Design review: a minibinder against penicillinase repressor

The target, penicillinase repressor from Bacillota (possibly a single domain of it): MIQQVSDSELELMKIIWENGGMALYADIMEKLAQTGRTWQKNTVTTLLSRLVEKGLLKTNKIGRRNEYTAIVSEEDYQADQMKCFLDKFYEGNAKGLVSTLIQREMLSPEDYEELKKFWEKGSD

The starting binder, 72 residues long: SAEERAGIARVFYRILSRFLVQDFLSYFFSEDDDEEEAAADAAAHGGTTLRMRYTIRGLAKELASEFMEARQ

This is the structural model for those sequences.
Amino acid sequence: MIQQVSDSELELMKIIWENGGMALYADIMEKLAQTGRTWQKNTVTTLLSRLVEKGLLKTNKIGRRNEYTAIVSEEDYQADQMKCFLDKFYEGNAKGLVSTLIQREMLSPEDYEELKKFWEKGSD
Amino acid sequence: SAEERAGIARVFYRILSRFLVQDFLSYFFSEDDDEEEAAADAAAHGGTTLRMRYTIRGLAKELASEFMEARQ
């Protein structure tokens, strides 16, 4: 069970995941600047500390530099969020979500035709 | 195939993005601790927060798997 994170915390996780699952503090700051983020240093260090406390990151010193390593992969986080959503709203059952999409007519004619093509192709 | 699964997941992602934004916004914002940052990010991404997008991606992949399993 992965602890819930804020969107700001998740933005940092995304940077670390995109850096191959490990990033120096300096690399994180550079990426934030490139995305137009103007967070102060203390804001970033606070968010990173929260992620370590929540078990999504671990920290290590390499010489004089702090390194952050993702304990939770992007794929595992994504799957956990999906599972939490289904458990909360659909009793853990993806088929209930599909039924809702159909009942509320959330499939456009284009969506339906694309799915129909995949269905017909799959007689293998 | 992995390409076929990815294609199906893209369709479900598109569907879920429309659906969950409609229902999630009215429900979800009543409990959001990080509302200012989430609102800014959502404005940049068609009304979906980063957490919502990860959730939708996960759901889309699950539905693609269910679709392919049912087709067998």

The site was mostly helical. Binder helix 1 and the end of helix 3 lay against a hydrophobic target surface that included F85, L97, L101, L115, F118 and W119, with the charged R104, D111 and E114 alongside. The start of helix 3 and a binder loop reached a second patch, around target S6 to E11 and E74 to Q81.

All structures and binding outcomes here were computed, and none was confirmed by experiment. Each round edited the incumbent, the best design so far, and its edits were discarded unless the variant took over.

Round 1 changed L to S at position 16 and D to E at position 34. With these in place, predicted binding was far weaker than for the incumbent. Binder L16 had rested on target L97 and L101, and loop residue D34 had hydrogen-bonded to target S6 and S8. The variant could not be placed reliably, but a small polar serine plausibly left the two leucines uncovered.

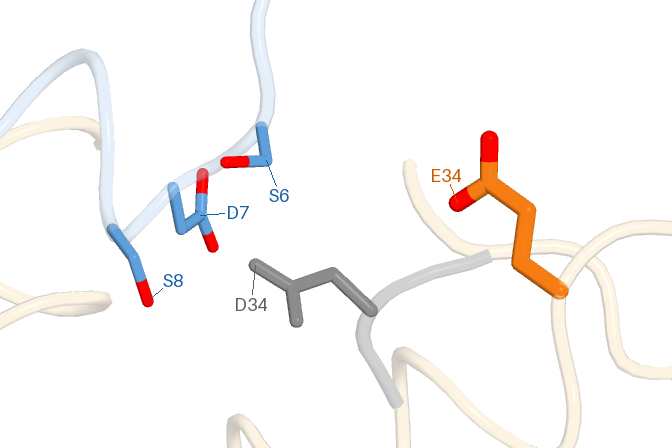
D to E at position 34, overlaid on the earlier pose, with the old side chain gray, the new one orange and target S6, D7 and S8 blue. These views use one predicted model apiece and draw its polar contacts as dashes; only those that persist from model to model count as bonds in the text.

Round 2 changed E to N at position 4 and A to G at position 70, which probably left the binder holding the target much less tightly. Binder E4 and A70 had touched target F118 and W119 respectively. No dependable pose emerged. Asparagine and glycine both favor helices less than the residues they replaced, which may have mattered.

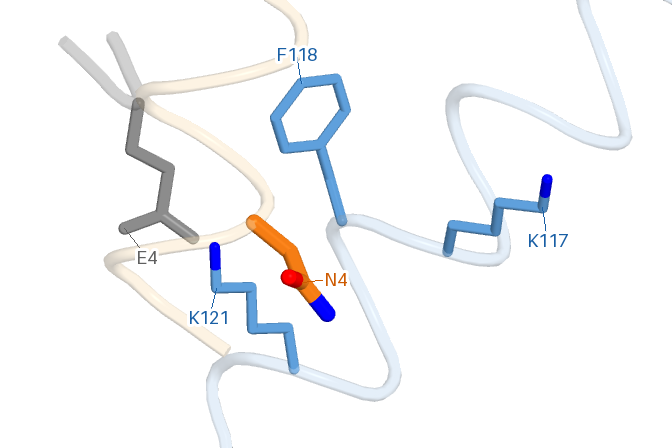
E to N at position 4, overlaid on the earlier pose, near target K117, F118 and K121.

In round 3, F to Y at position 24 and Y to M at position 54 were predicted to weaken binding. Binder Y24 kept target F85, added F89 and hydrogen-bonded to Y90. M54 still lay against target L10, W17, Y77 and Q78, but lost the tyrosine's hydrogen bond to E74. That loss may have outweighed the gains.

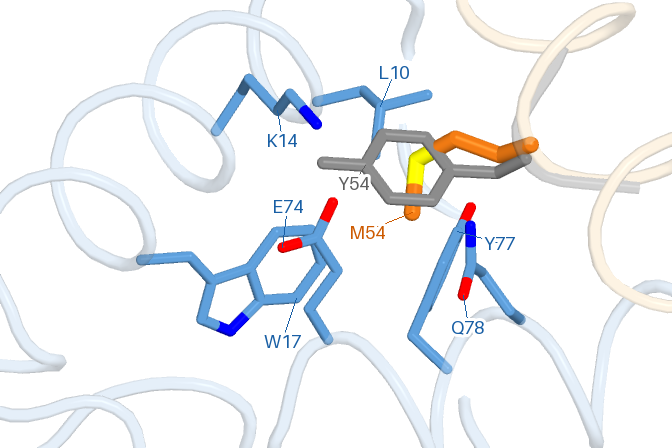
Y to M at position 54 among target L10, W17, E74, Y77 and Q78.

Round 4 checked D to N at position 34 and L to N at position 50 in silico, and they looked like a major downgrade. Binder L50 had covered target L10 and E11, a job poorly suited to a polar amide. With the pose uncertain, its share could not be separated from that of the loop's lost charge.

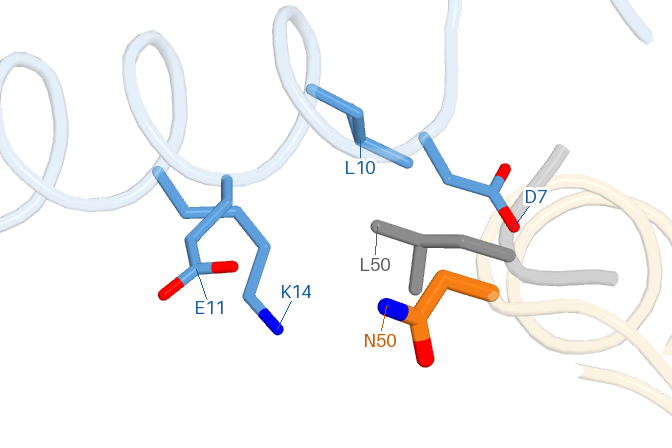
L to N at position 50 beside target D7, L10, E11 and K14.

Round 5 changed R to L at position 18, F to Y at position 19 and L to I at position 50, and modelled binding was much weaker. Binder R18 had formed a salt bridge with target D111 and a hydrogen bond to the M106 backbone, neither possible for a leucine side chain. F19 had sat against target T100, L101, R104 and M106. No trustworthy complex showed which edit hurt.

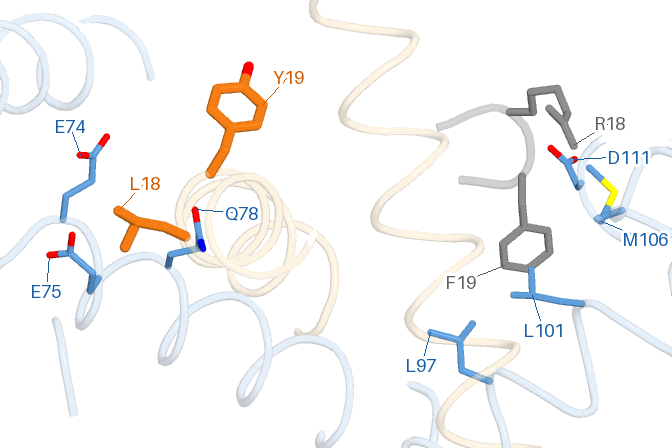
F to Y at position 19 and R to L at position 18, overlaid on the earlier pose, with target L97, L101, M106 and D111.

Round 6 changed D to T at position 34, R to T at position 57 and L to W at position 59, which was expected to loosen binding greatly. Binder L59 had nestled among target M82, F85, L86 and L97, whereas tryptophan reached only M82 and L97, perhaps because it was too bulky. T34 lost the hydrogen bonds to target S6 and S8, while T57 stayed against Q78.

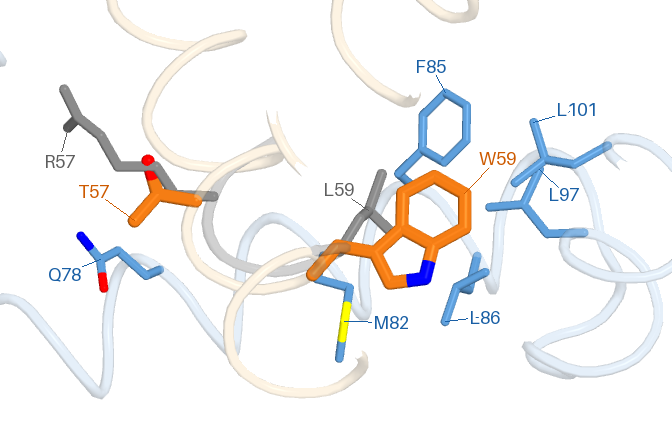
L to W at position 59 and R to T at position 57, with target Q78, M82, F85, L86 and L97.

In round 7, R to K at position 51, L to V at position 59 and F to R at position 67 were predicted to weaken binding sharply. Binder R51 had paired with target D7, and F67 had lain against target L115, F118 and W119. The pose was unresolved, but a charge on that hydrophobic surface was a likely suspect.

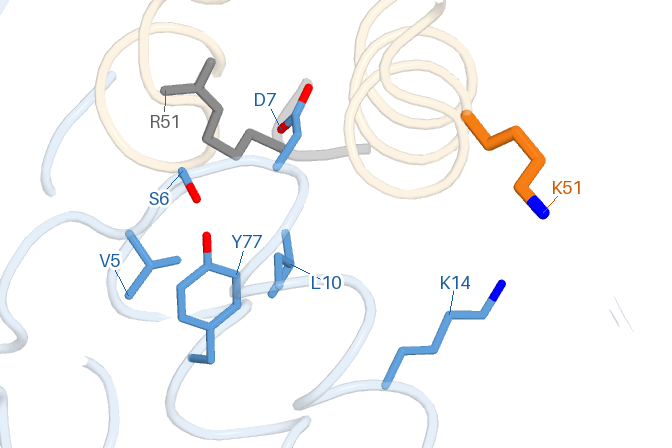
R to K at position 51, overlaid on the earlier pose, near target D7, L10 and Y77.

Round 8 tried T to S at position 55 and L to Y at position 59, and the model suggested a steep downgrade. Binder T55 had touched target Q81 and F85. There was no reliable pose, although a second large aromatic at position 59 accompanying a poor result suggested limited room.

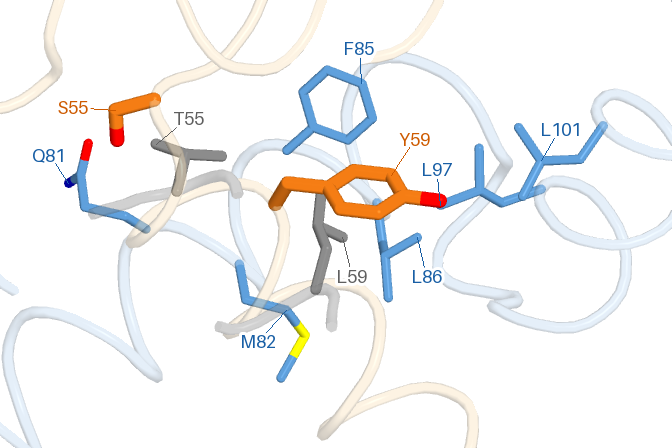
L to Y at position 59 and T to S at position 55, overlaid on the earlier pose, with target Q81, M82, F85 and L86.

With round 9's R to F at position 51 and E to M at position 66, computed binding was far weaker than the incumbent's. The edits removed the binder's charged partners for target D7 and K95 respectively. Losing both salt bridges may have been costly, but the variant's placement was too uncertain to tell.

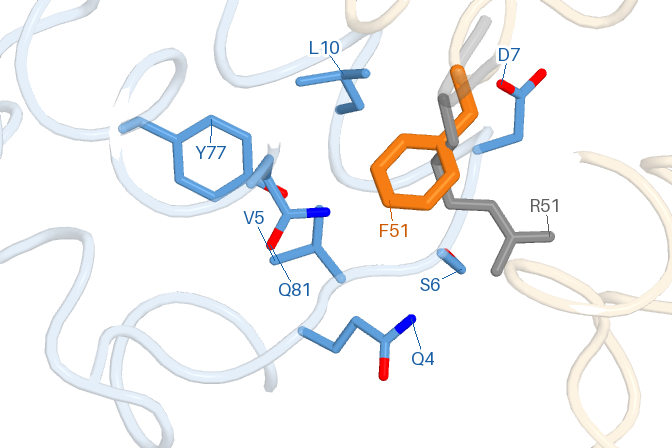
R to F at position 51 near target D7, L10, Y77 and Q81.

Round 10 changed R to N at position 14 and F to I at position 24, which in the model left binding about as tight as before. Binder I24 kept the contact with target F85. N14 gave up the salt bridges to target D111 and E114, and binder D23 lost its bridge to R104, so these charge pairs appeared dispensable here. The incumbent stayed.

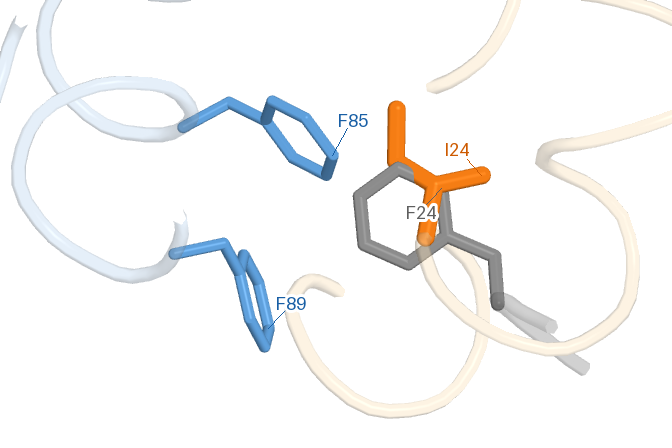
F to I at position 24 beside target F85 and F89.

In round 11, G to T at position 58 and R to Q at position 71 were predicted to weaken binding severely. Binder G58 had only grazed target Q78 and M82, while R71 had lain along target W119 and G122 and hydrogen-bonded to the F118 backbone. Crowding at 58 or shorter reach at 71 could have been responsible, though no firm pose was available.

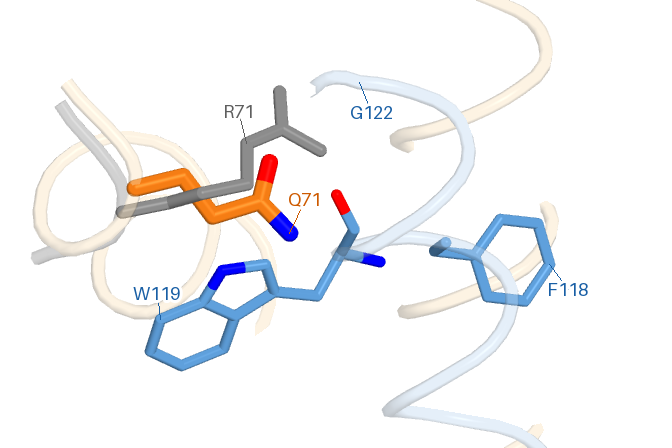
R to Q at position 71 near target F118, W119 and G122.

Round 12 checked V to A at position 11 and L to V at position 59 in silico. They looked like an upgrade, and the variant became the incumbent. Both smaller side chains touched less: binder A11 kept only target L115, and V59 only M82. Elsewhere, binder Q22 met target M106 and R51 hydrogen-bonded to Q81. The binder may have settled differently, but the contacts did not clearly explain the gain.

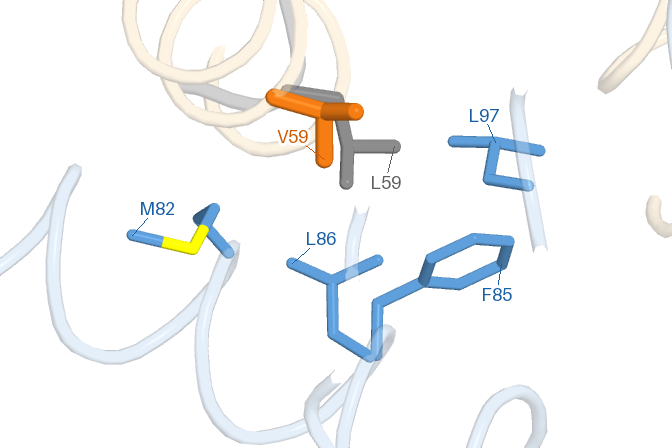
L to V at position 59 with target M82, F85, L86 and L97.

Round 13 changed F to H at position 19 and Y to K at position 54, and predicted binding fell far below the new incumbent's. Binder F19 had covered target L97, T100, L101 and M106, and Y54 had fitted among target L10, W17, E74 and Y77. The variant had no credible pose. More polar residues presumably suited these largely hydrophobic pockets poorly.

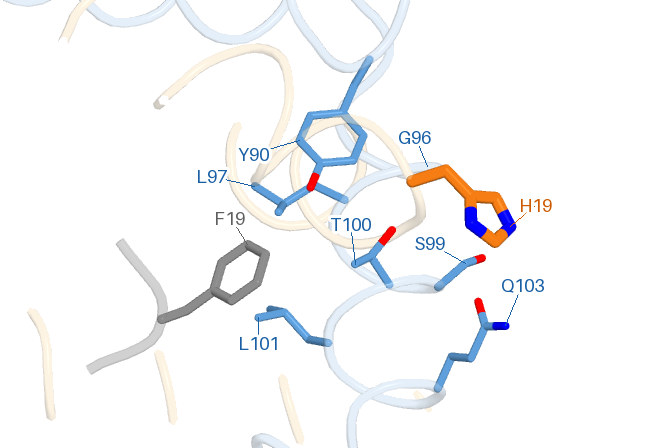
F to H at position 19, overlaid on the earlier pose, near target L97, T100 and L101.

Round 14 changed E to N at position 31, R to S at position 57 and R to L at position 71, probably leaving binding much looser. Binder E31 had touched target Q4, R57 had hydrogen-bonded to Q78, and R71 to the F118 backbone. Serine is much shorter than arginine and leucine's side chain cannot hydrogen-bond, but without a settled pose the cause stayed open.

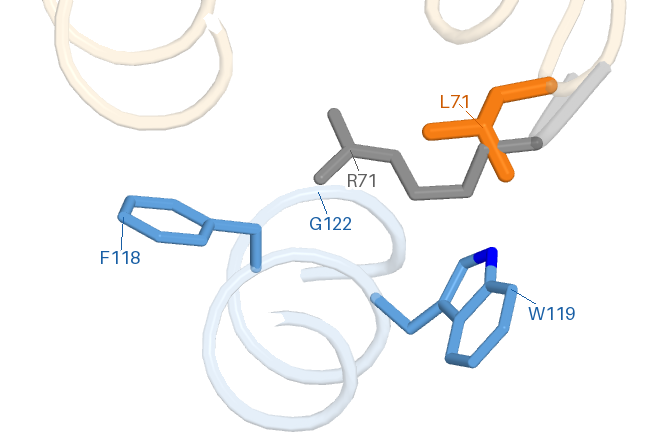
R to L at position 71 beside target F118, W119 and G122.

In round 15, G to A at position 7, E to Y at position 31 and D to N at position 32 were predicted to weaken binding greatly. Binder A7 gained target F118, but Y31 left Q4 and only brushed K88, and N32 skimmed S6 and D7. Although binder R51 regained its salt bridge to target D7, A11, R18 and F19 each lost a contact, suggesting that helix 1 had shifted.

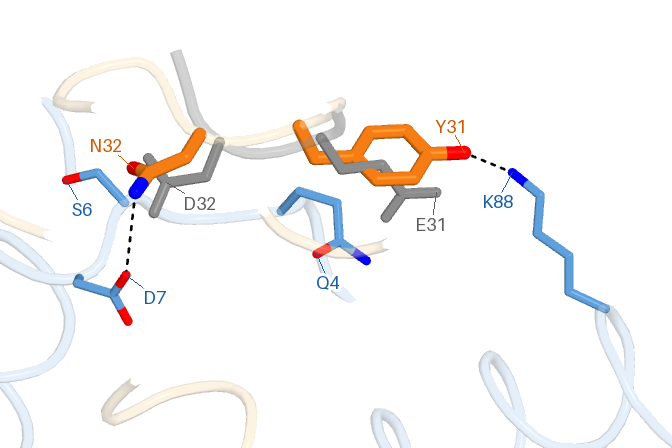
E to Y at position 31 and D to N at position 32, with target Q4, S6, D7 and K88.

Round 16 tried A to D at position 11 and F to K at position 67, which computed as a large downgrade. Both binder positions had touched target L115, and both now carried charges, the aspartate probably close to the acidic target E114. The pose was again uncertain, but the result echoed round 7's arginine at 67.

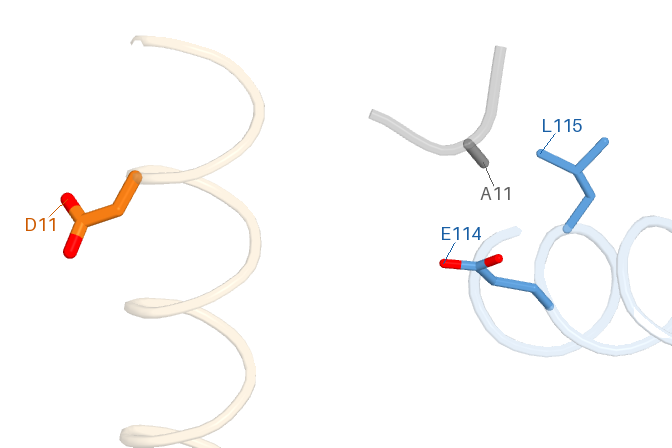
A to D at position 11, overlaid on the earlier pose, near target E114 and L115.

Round 17 changed D to N at position 23 and R to Q at position 57. With these in place, predicted binding was stronger, and the variant became the incumbent. Binder N23 replaced the salt bridge to target R104 with a hydrogen bond, and Q57 kept the hydrogen bond to Q78. Neutral amides apparently sufficed at both. Binder D33 also gained contact with target S6 and the D7 backbone, which may have contributed.

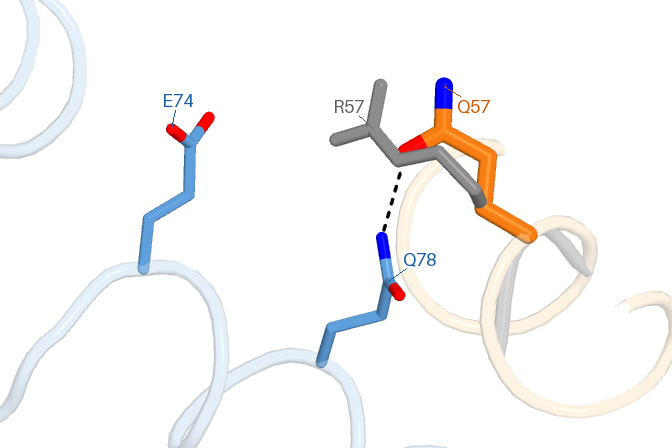
R to Q at position 57 near target E74 and Q78.

Round 18 changed R to N at position 14, D to W at position 32 and D to T at position 33, which was expected to loosen binding. Binder W32 reached target Q4, but T33 lost the hydrogen bonds to the target's D7 and S8 backbone. N14 again dropped its salt bridges. Since round 10 had tolerated that, the loop edits were the likelier cause.

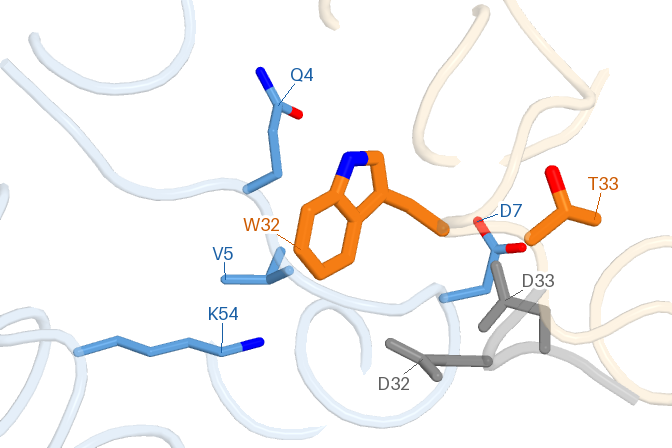
D to T at position 33 and D to W at position 32, with the old binder overlaid on the new pose, near target Q4, V5 and D7.

In round 19, A to V at position 11, A to V at position 38 and V to L at position 59 were predicted to strengthen binding, and the variant took over. Binder V11 recovered target D111 and E114, and L59 again met F85, L86 and L97 as well as M82. V38 only grazed target D7. Fuller packing may have helped, but these edits also undid round 12, so neither size was shown to be better in general.

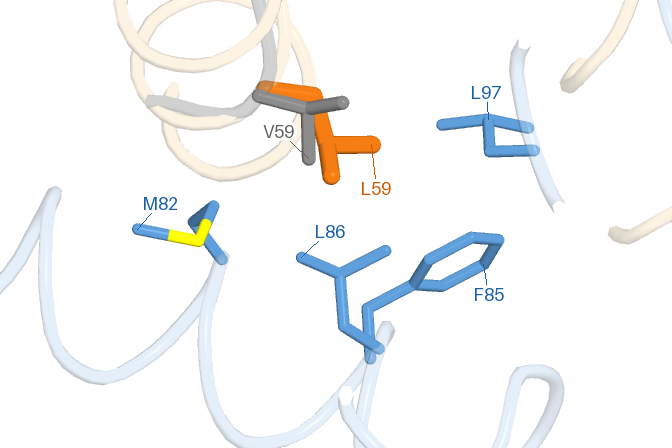
V to L at position 59 among target M82, F85, L86 and L97.

That design was the best overall, with a confidently modelled interface and predicted binding far stronger than the start's. Its net edits were D to N at position 23, A to V at position 38 and R to Q at position 57.

Final sequence: SAEERAGIARVFYRILSRFLVQNFLSYFFSEDDDEEEVAADAAAHGGTTLRMRYTIQGLAKELASEFMEARQ

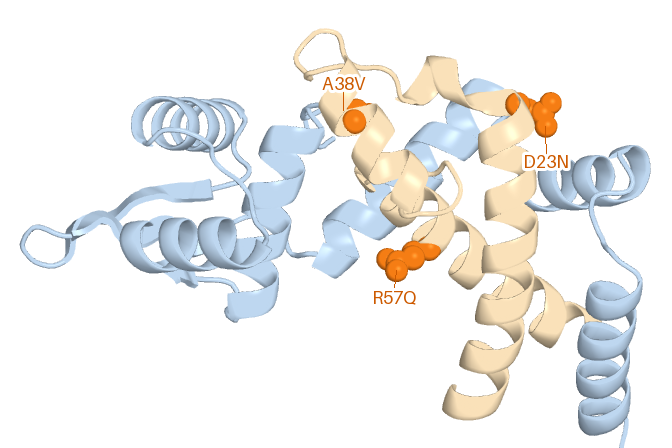
The final complex, with the target pale blue, the binder pale orange and the side chains that differ from the start as orange spheres.

No edit was tested alone, so the lessons are inferences. The predictions favored continuous hydrophobic cover: binder L16 and F19 on target L97 and L101, F67 on target L115, F118 and W119, and L50 by target L10. Binder position 59 suited leucine or valine against target M82, and position 11 valine or alanine against target L115. Tyrosine at 54 offered both a ring for the target's L10, W17 and Y77 pocket and a hydroxyl for E74.

Around that core, the predictions favored hydrogen-bonding side chains: amides at binder 23 and 57 for target R104 and Q78, arginines at 18 and 71 for the target backbone, and an aspartate in the binder loop near target S6 to S8. The salt bridges from binder R14 seemed optional. They disfavored designs with charges at binder 11 or 67, large aromatics at 59, more polar residues at 16, 19 or 50, or replacements for Y54, R51 or R71.